# Substitutions in a minibinder against a helix-turn-helix domain protein

The binder covered a mostly helical surface on its target, a helix-turn-helix domain family protein from Pseudomonadota. This surface included a hydrophobic patch of valine, phenylalanine and leucine, a helix face bearing serine and acidic side chains, and the loops nearby.

Target sequence: MERLVYDNVFESLVDDKDEAADLSFRASLISALVDLFEDRGWKQADVAEALGIPQPRVSELMRGKVHLFSADRLIGYLARLGVRFKPSFEHHRIVCDVEMTEAA

Starting sequence of the 93-residue minibinder: SLLEKARQLRNLKKAVLSMAEYPRKELVENNSIEELEQIFENAARSLGFSVEDLRRKFAELGAPETRAQAFDGLAEALEQAFDDKIAEYRRLA

Folding the sequences together gives this model.
């Protein structure tokens, strides 16, 4: 059976729409982390120290291995780096404020 | 900016190709070559890539003899489609 075309590319790779939405969100979080690491000029050893995870795990993250990282794990990595998400409902829509603190 | 789009697409490329590789064994075992083509064409369509361009890139890699070869060729064609779009954004920036 041919699947309908959707905006979320992961819907073509998995049958479950909830799983596809989760994968799309994970991809966005990983993209943000990778961009942050590059902005800070961090090498993988620096990332490993900052996140408190082994370098092989950092390599998986930098290679975009979306299936190896849950969304809550990625949100936790962002929190360790001073990034916090605050979803809320304002003016008839869900919005999400993002706060960043400078690393010490 | 167009450079930001290129970077974002590069990051998305990594996630999509990595996720496609994760279910590779299951997809190869449970799908015909034609079904594998449809899966990757749907992915290309979702990304806003030309399905005709994907087909051309896949054909240029040679006719597959096995489902595993078809999968790998389709993944390579999709990677090339990503790379073409990333290069386009960088050229126009």
């Amino acid at each position: 059976m041919e699947r309908l075309v959707y905006d979320n590319v992961f819907e073509s790779l998995v049958d479950d729409k909830d799983e596809a939405a989760d994968l799309s969100f994970r991809a966005s979080l990983i993209s943000a982390l990778v961009d942050l690491f590059e902005d800070r000029g961090w090498k993988q050893a620096d990332v490993a120290e900052a996140l408190g995870i082994p370098q092989p795990r950092v390599s998986e993250l930098m290679r975009g291995k979306v299936h190896l990282f849950s969304a809550d794990r990625l949100i936790g990595y962002l929190a360790r780096l001073g990034v916090r998400f605050k979803p809320s409902f304002e003016h008839h829509r869900i919005v999400c404020d993002v706060e960043m603190t400078e690393a010490a | 900016s167009l450079l930001e789009k290129a970077r974002q697409l590069r990051n998305l490329k990594k996630a999509v190709l990595s996720m496609a590789e994760y279910p590779r064994k299951e997809l190869v075992e449970n799908n015909s070559i034609e079904e594998l083509e449809q899966i990757f064409e749907n992915a290309a369509r979702s990304l806003g890539f030309s399905v005709e361009d994907l087909r051309r890139k896949f054909a240029e890699l040679g006719a597959p003899e096995t489902r595993a070869q078809a999968f790998d060729g389709l993944a390579e064609a999709l990677e090339q489609a990503f790379d073409d779009k990333i290069a386009e954004y960088r050229r126009l920036a």

All structures and outcomes here were computed by prediction, and none was measured in an experiment.

In the starting model, the binder's first helix made most of the contacts. Its Arg7, Arg10 and Asn11 faced the target's Ser31, Asp35 and Glu38, while its Val16, Met19 and Ala20 lay over the hydrophobic patch. Ser46 and Leu47, on the binder's second helix, rested against target Val9. Each mutant was made from, and compared with, the best design up to that point, called the working design.

## Phenylalanine in place of Met19

Bearing phenylalanine in place of Met19, the binder was predicted to bind the target far more strongly. From the first helix, methionine had lain against target Phe10, Leu13, Leu23 and Val66. The ring kept these neighbours and also reached target Val14 and His67, probably because a broad, rigid side chain filled the patch more completely.

Elsewhere, binder Arg10 gained a salt bridge to target Asp35. A hydrogen bond formed from binder Ser18 to the backbone of target Gly64, and one from binder Lys14 to the backbone of target Met62 disappeared. This mutant became the working design.

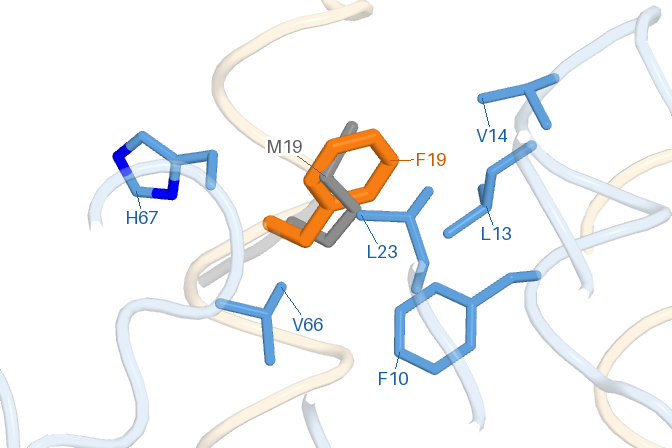
Phenylalanine (orange) in place of binder Met19 (gray), with target Phe10, Leu13, Val14, Leu23, Val66 and His67 in blue. The close-ups each come from a single predicted structure, whose polar contacts are dashed; only those that persist from model to model count as bonds in the text.

## Glutamine in place of Phe19

Glutamine in place of Phe19 led to a large loss of predicted affinity. It still met target Phe10, Leu13 and Leu23 but gave up Val14, Val66 and His67, and binder Ser18 lost its bond to target Gly64. Burying an amide without hydrogen-bond partners is costly, which may have added to the effect of poorer coverage. Phe19 stayed.

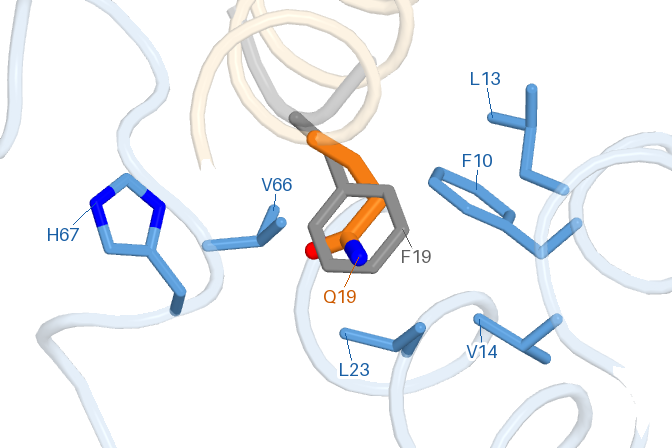
Glutamine in place of binder Phe19, among target Phe10, Leu13, Val14, Leu23, Val66 and His67.

## Proline in place of Leu27

The mutant with proline in place of Leu27 lost affinity in the prediction. This first-helix leucine had only grazed target Leu13, and proline made no lasting contact. Binder Phe19 parted from target His67, although binder Leu12 picked up target Tyr6. Proline lacks the backbone hydrogen that a helix uses for bonding, so it may have disturbed how the helix sat. Leucine was retained.

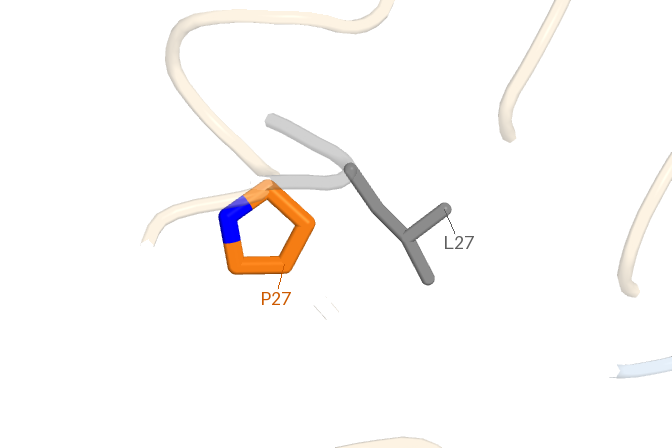
Proline in place of binder Leu27, with the old binder overlaid on the new pose and no target residue near enough to draw.

## Histidine in place of Asn11

With histidine in place of Asn11, the binder was expected to bind less strongly. On the first helix, asparagine had hydrogen-bonded to target Asp35 and to both the side chain and backbone of target Ser31. Histidine kept the Asp35 bond but merely leaned on target Ser31 and Val34.

Binder Gln8 formed new bonds to target Ser31 and Asp35, while binder Arg10 lost its salt bridge to Asp35. The compact amide seemed to fit this polar site better than the ring, and it was kept.

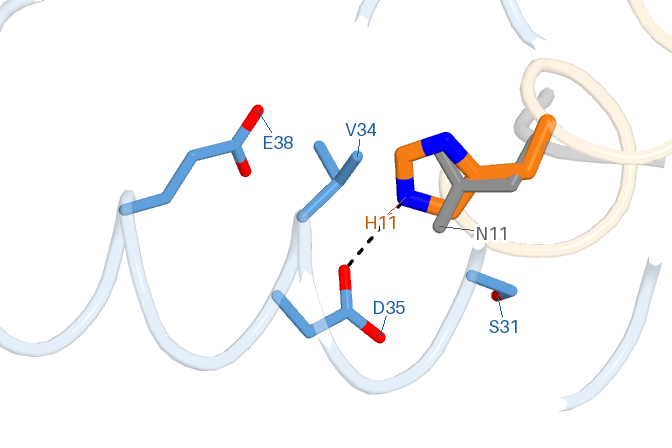
Histidine in place of binder Asn11, facing target Ser31, Val34, Asp35 and Glu38.

## Methionine in place of Ala15

Methionine in place of Ala15 left predicted affinity about level. Alanine, in the first helix, had been in faint contact with target Phe10, Ala27, Gly64 and Val66, whereas methionine pressed against target Ala27, Ile30 and Gly64.

Binder Leu12 met target Tyr6, binder Ser46 made a backbone hydrogen bond with target Asp7, and binder Ser18 switched its bond from target Gly64 to Lys65. The salt bridge from binder Arg10 to target Asp35 was lost. Gains and losses may have cancelled, and the substitution was not carried forward.

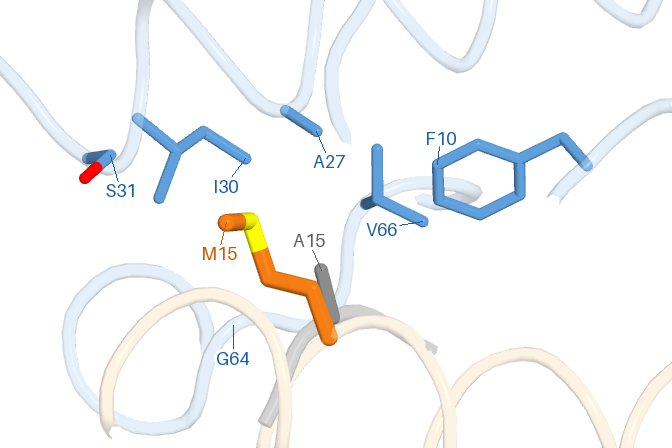
Methionine in place of binder Ala15, beside target Phe10, Ala27, Ile30, Ser31, Gly64 and Val66.

## Glycine in place of Ala15

The mutant with glycine in place of Ala15 lost a great deal of computed affinity. Only a faint contact with target Ala27 vanished, too little to explain the result. Glycine makes helices more flexible, and removing the methyl group may also have left a small gap at the interface. The working design kept alanine.

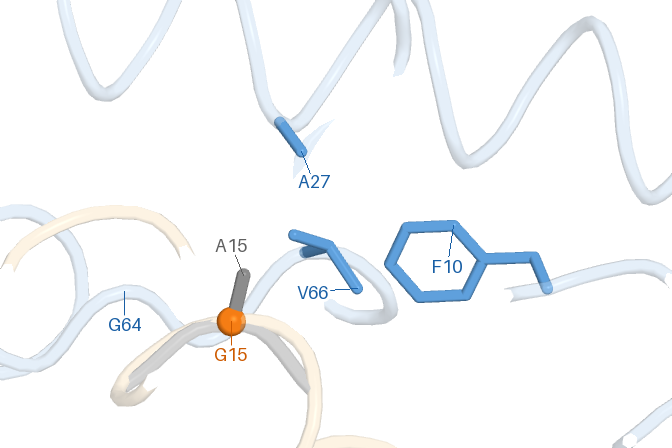
Glycine in place of binder Ala15, near target Phe10, Ala27, Gly64 and Val66.

## Leucine in place of Phe19

Carrying leucine in place of Phe19, the binder was predicted to bind far less strongly. Leucine held target Phe10, Leu13, Leu23 and Val66 but fell short of Val14 and His67. Binder Lys14 regained its bond to the backbone of target Met62, without making up the difference. Hydrophobic character apparently could not replace the reach of the ring, so phenylalanine remained.

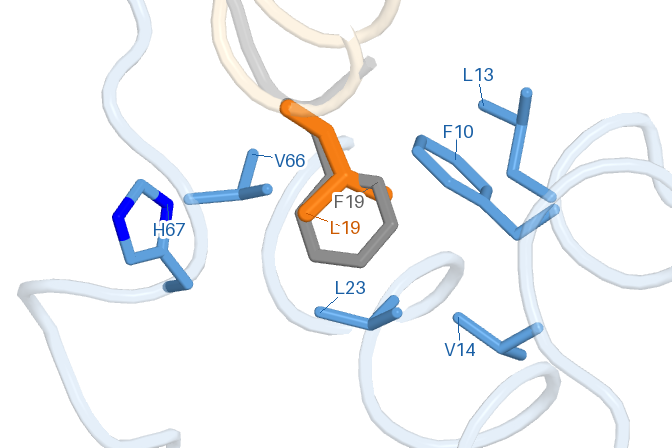
Leucine in place of binder Phe19, with target Phe10, Leu13, Val14, Leu23, Val66 and His67.

## Arginine in place of Ile39

Arginine in place of Ile39 brought a gain in predicted affinity. From the second helix, isoleucine had scarcely reached target Ser12 and Leu13. Arginine hydrogen-bonded to the backbone of target Ser12 and formed a salt bridge with target Asp15. Its length and positive charge probably let it use polar groups at the rim of the hydrophobic patch. The working design now carried both Phe19 and Arg39.

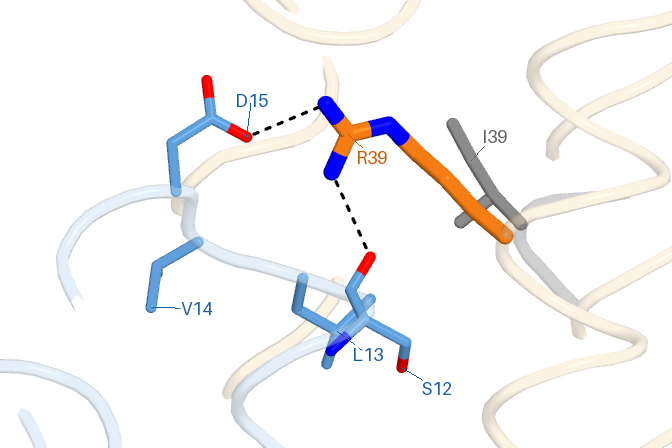
Arginine in place of binder Ile39, alongside target Ser12, Leu13, Val14 and Asp15.

## Valine in place of Leu27

The mutant with valine in place of Leu27 fell sharply in modelled affinity. In the updated working design, leucine rested against target Leu13, whereas the shorter valine only brushed target Leu13 and Val14. Binder Val16 lost target Phe10, and binder Phe19 lost target Val66 and His67.

Binder Lys14, Ala15 and Ser18 gained contacts with target Met62, Ala27 and Lys65, respectively. The pattern suggested that valine, which branches close to the backbone and suits helices less well, had shifted the first helix on the patch. The mutant was set aside.

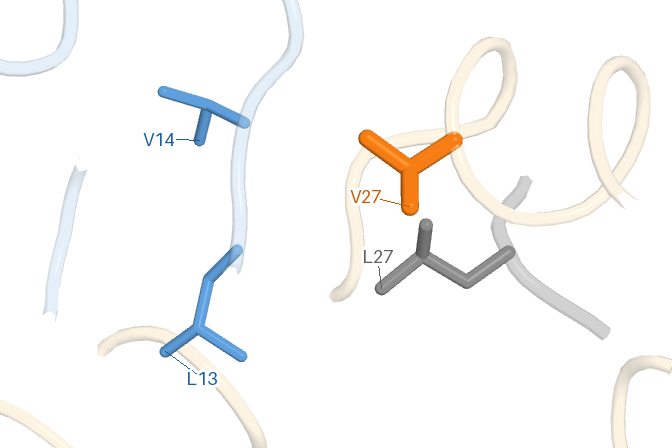
Valine in place of binder Leu27, next to target Leu13 and Val14.

## Phenylalanine in place of Leu47

Bearing phenylalanine in place of Leu47, the binder was computed to bind much less strongly. Both side chains lay against target Val9 from the second helix, so the contacts offered no explanation. The ring may have been too bulky for a space that suited leucine. Leu47 was kept.

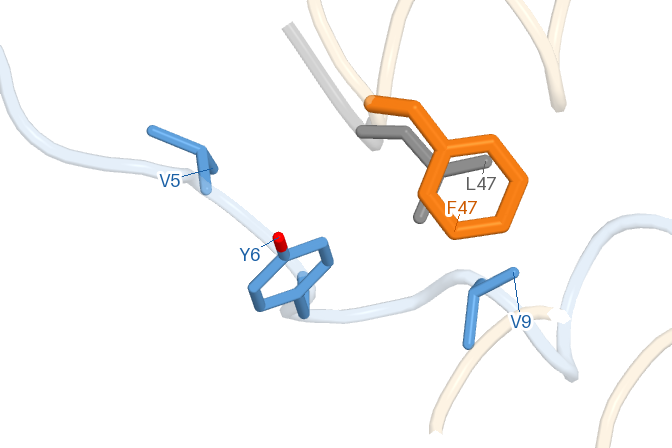
Phenylalanine in place of binder Leu47, with target Val5, Tyr6 and Val9.

## Arginine in place of Leu47

Arginine in place of Leu47 produced a large drop in predicted affinity. It left target Val9 and lay against target Asp7, forming a salt bridge. That charge pair was probably worth less than the fit of leucine against the nonpolar valine, and the working design did not change.

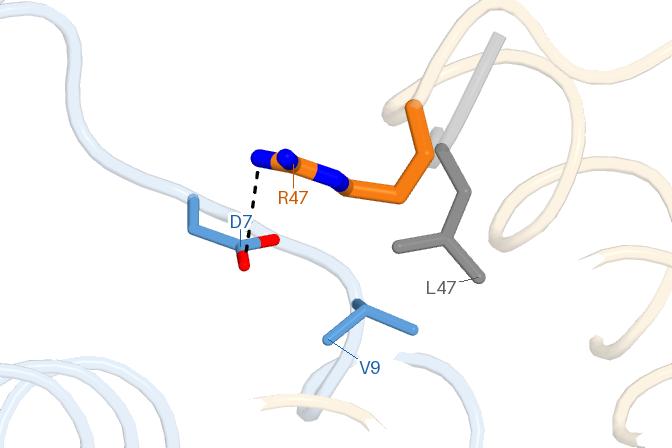
Arginine in place of binder Leu47, near target Asp7 and Val9.

## Histidine in place of Arg7

The mutant with histidine in place of Arg7 lost much of its predicted affinity. Early in the first helix, arginine had lain along target Asp35 and formed a salt bridge with it, while histidine offered only a hydrogen bond. The missing charge pair need not have been the cause, since a short, stiff ring could itself have fitted poorly here. Arginine stayed.

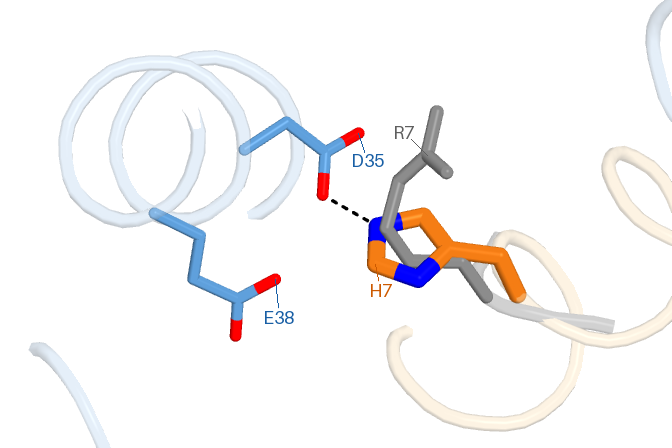
Histidine in place of binder Arg7, opposite target Asp35 and Glu38.

## Histidine in place of Lys5

With histidine in place of Lys5, the binder was expected to bind about as strongly as before. This first-helix lysine had formed a salt bridge with target Glu2, whereas histidine just skimmed target Glu2, Arg3 and Leu4. A charge pair so near the end of the target chain, which is often a mobile region, probably contributed little. The substitution was not adopted.

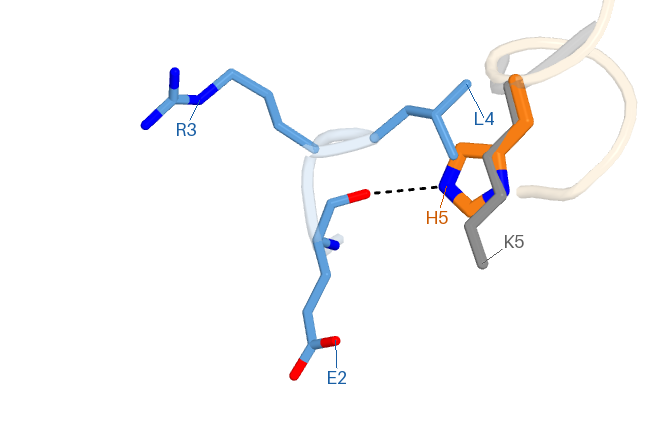
Histidine in place of binder Lys5, beside target Glu2, Arg3 and Leu4.

## Tyrosine in place of Asn11

Tyrosine in place of Asn11 resulted in a loss of predicted affinity. Its ring lay on target Ser31 and Val34, and it hydrogen-bonded to target Glu38, but asparagine's bonds to target Ser31 and Asp35 were gone. As with histidine at this position, added bulk did not appear to repay the lost bonding to the serine. Asn11 was retained.

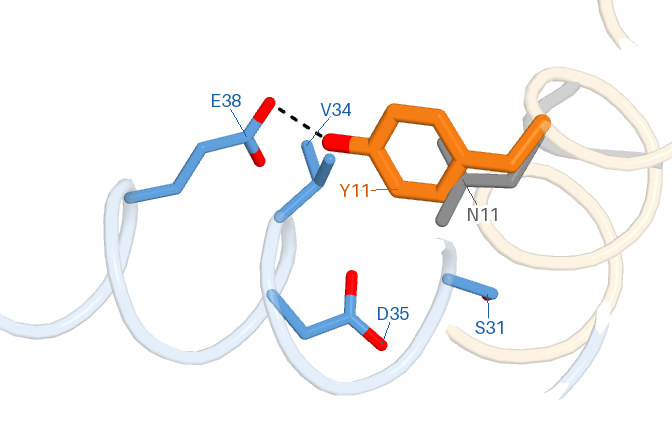
Tyrosine in place of binder Asn11, with target Ser31, Val34, Asp35 and Glu38.

## Tyrosine in place of Leu27

The mutant with tyrosine in place of Leu27 lost computed affinity by a wide margin. Tyrosine traded leucine's nonpolar contact with target Leu13 for a hydrogen bond to that residue's backbone. Binder Phe19 came away from target His67, and binder Arg39 lost its bond to target Ser12. The larger side chain may have unsettled the surrounding fit, and it was not kept.

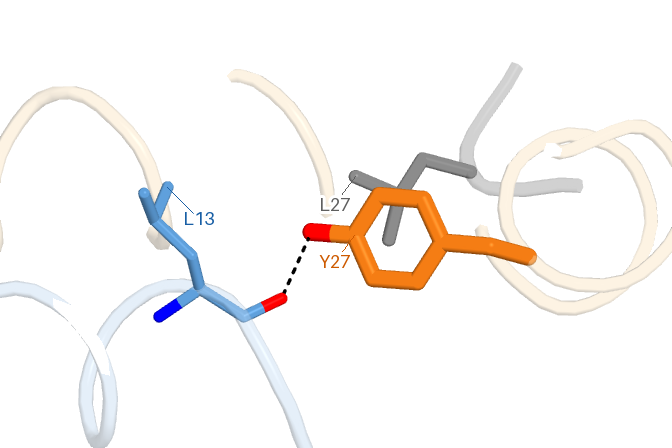
Tyrosine in place of binder Leu27, next to target Leu13.

## Methionine in place of Arg7

Carrying methionine in place of Arg7, the binder was predicted to bind with roughly unchanged strength. Methionine gave up the salt bridge and made only glancing contact with target Asp35 and Glu38, while binder Tyr22 gained a hydrogen bond to target His67.

Either that bond compensated or the salt bridge mattered little. The contrast with histidine suggested that a long, flexible side chain suited to a helix counted for more here than charge. Arg7 remained in the working design.

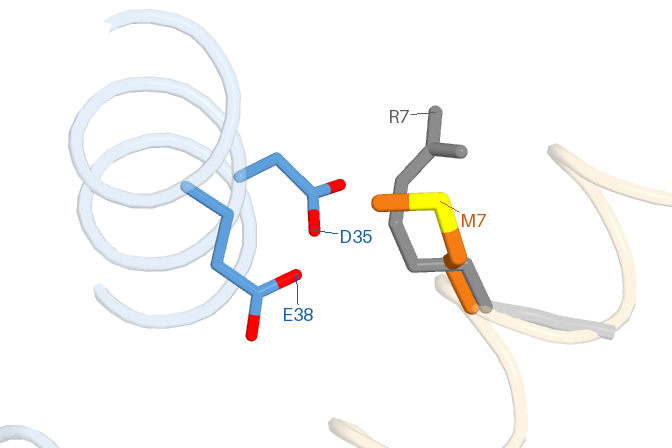
Methionine in place of binder Arg7, facing target Asp35 and Glu38.

## Methionine in place of Phe19

Methionine in place of Phe19, a return to the starting residue, lowered predicted affinity. Its side chain again missed target Val14 and His67. Binder Lys14 recovered its bond to target Met62, and binder Ser18 exchanged its bond to target Gly64 for one to His67 and a contact with Lys65. The ring's wider coverage seemed to matter with Arg39 present too, and Phe19 was kept.

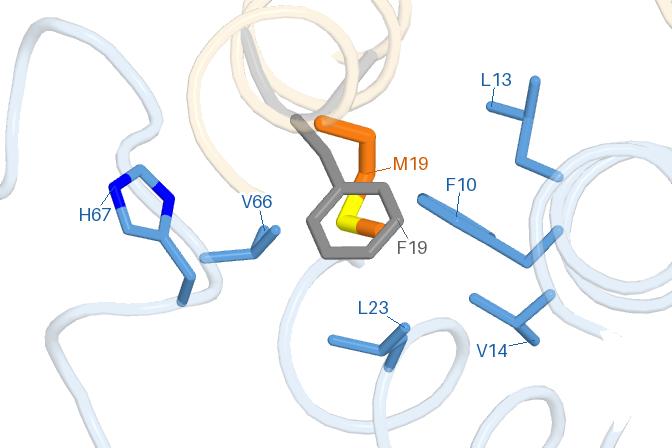
Methionine in place of binder Phe19, among target Phe10, Leu13, Val14, Leu23, Val66 and His67.

## Glutamine in place of Pro23

The mutant with glutamine in place of Pro23 gained greatly in predicted affinity. Proline had lightly touched target Leu13, glutamine only grazed target Leu13 and Val14, and binder Ser18 lost its bond to target Gly64. These contacts did not account for the gain. Removing a proline from the first helix may have relieved backbone strain near the hydrophobic patch. The substitution was carried forward.

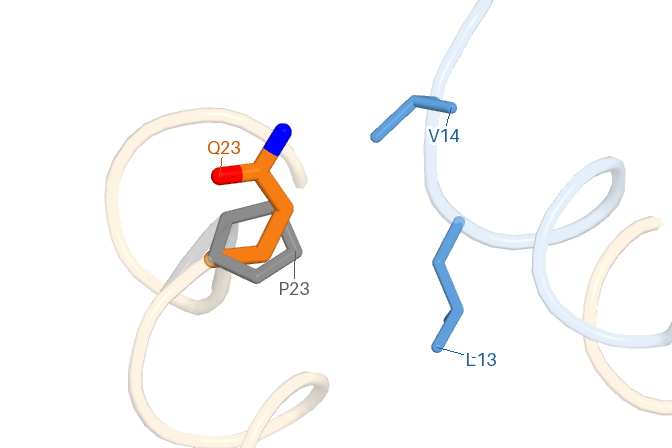
Glutamine in place of binder Pro23, near target Leu13 and Val14.

## The design with Phe19, Gln23 and Arg39

The best design overall combined phenylalanine in place of Met19, glutamine in place of Pro23 and arginine in place of Ile39. It was predicted to bind far more strongly than the starting design, and its interface was modelled with confidence.

Final sequence: SLLEKARQLRNLKKAVLSFAEYQRKELVENNSIEELEQRFENAARSLGFSVEDLRRKFAELGAPETRAQAFDGLAEALEQAFDDKIAEYRRLA

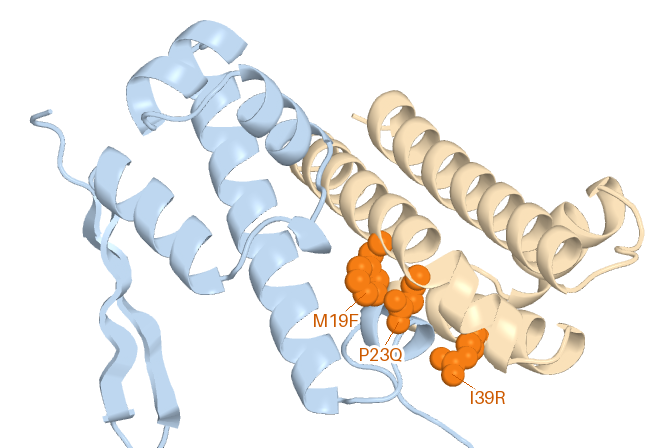
The whole final complex, with the target pale blue, the binder pale orange, and binder Phe19, Gln23 and Arg39 as orange spheres.

## What the target wanted from a binder

The predictions favored broad nonpolar coverage of the target's hydrophobic patch. At binder position 19, phenylalanine spanned target Phe10, Leu13, Val14, Leu23, Val66 and His67, and outperformed methionine, leucine and glutamine. Binder Val16, Ala20 and Tyr22 flanked it but were never varied. Leucine was preferred at binder position 47, against target Val9, and at position 27, where every replacement also drew Phe19 away from target His67.

On the polar surfaces, the models favored a small amide at binder position 11 for target Ser31 and Asp35, and a long, positive side chain at position 39 for target Ser12 and Asp15. Binder Arg10, also never varied, paired with target Glu38. Binder position 7 accepted arginine or methionine, position 15 accepted alanine or methionine, and position 5 did not need its salt bridge.

The predictions disfavored proline at binder positions 23 and 27 and glycine at 15, consistent with a need for a well-formed first helix. They also went against the rings tried at binder positions 7, 11, 27 and 47, and against trading a leucine's nonpolar contact for a new hydrogen bond or salt bridge.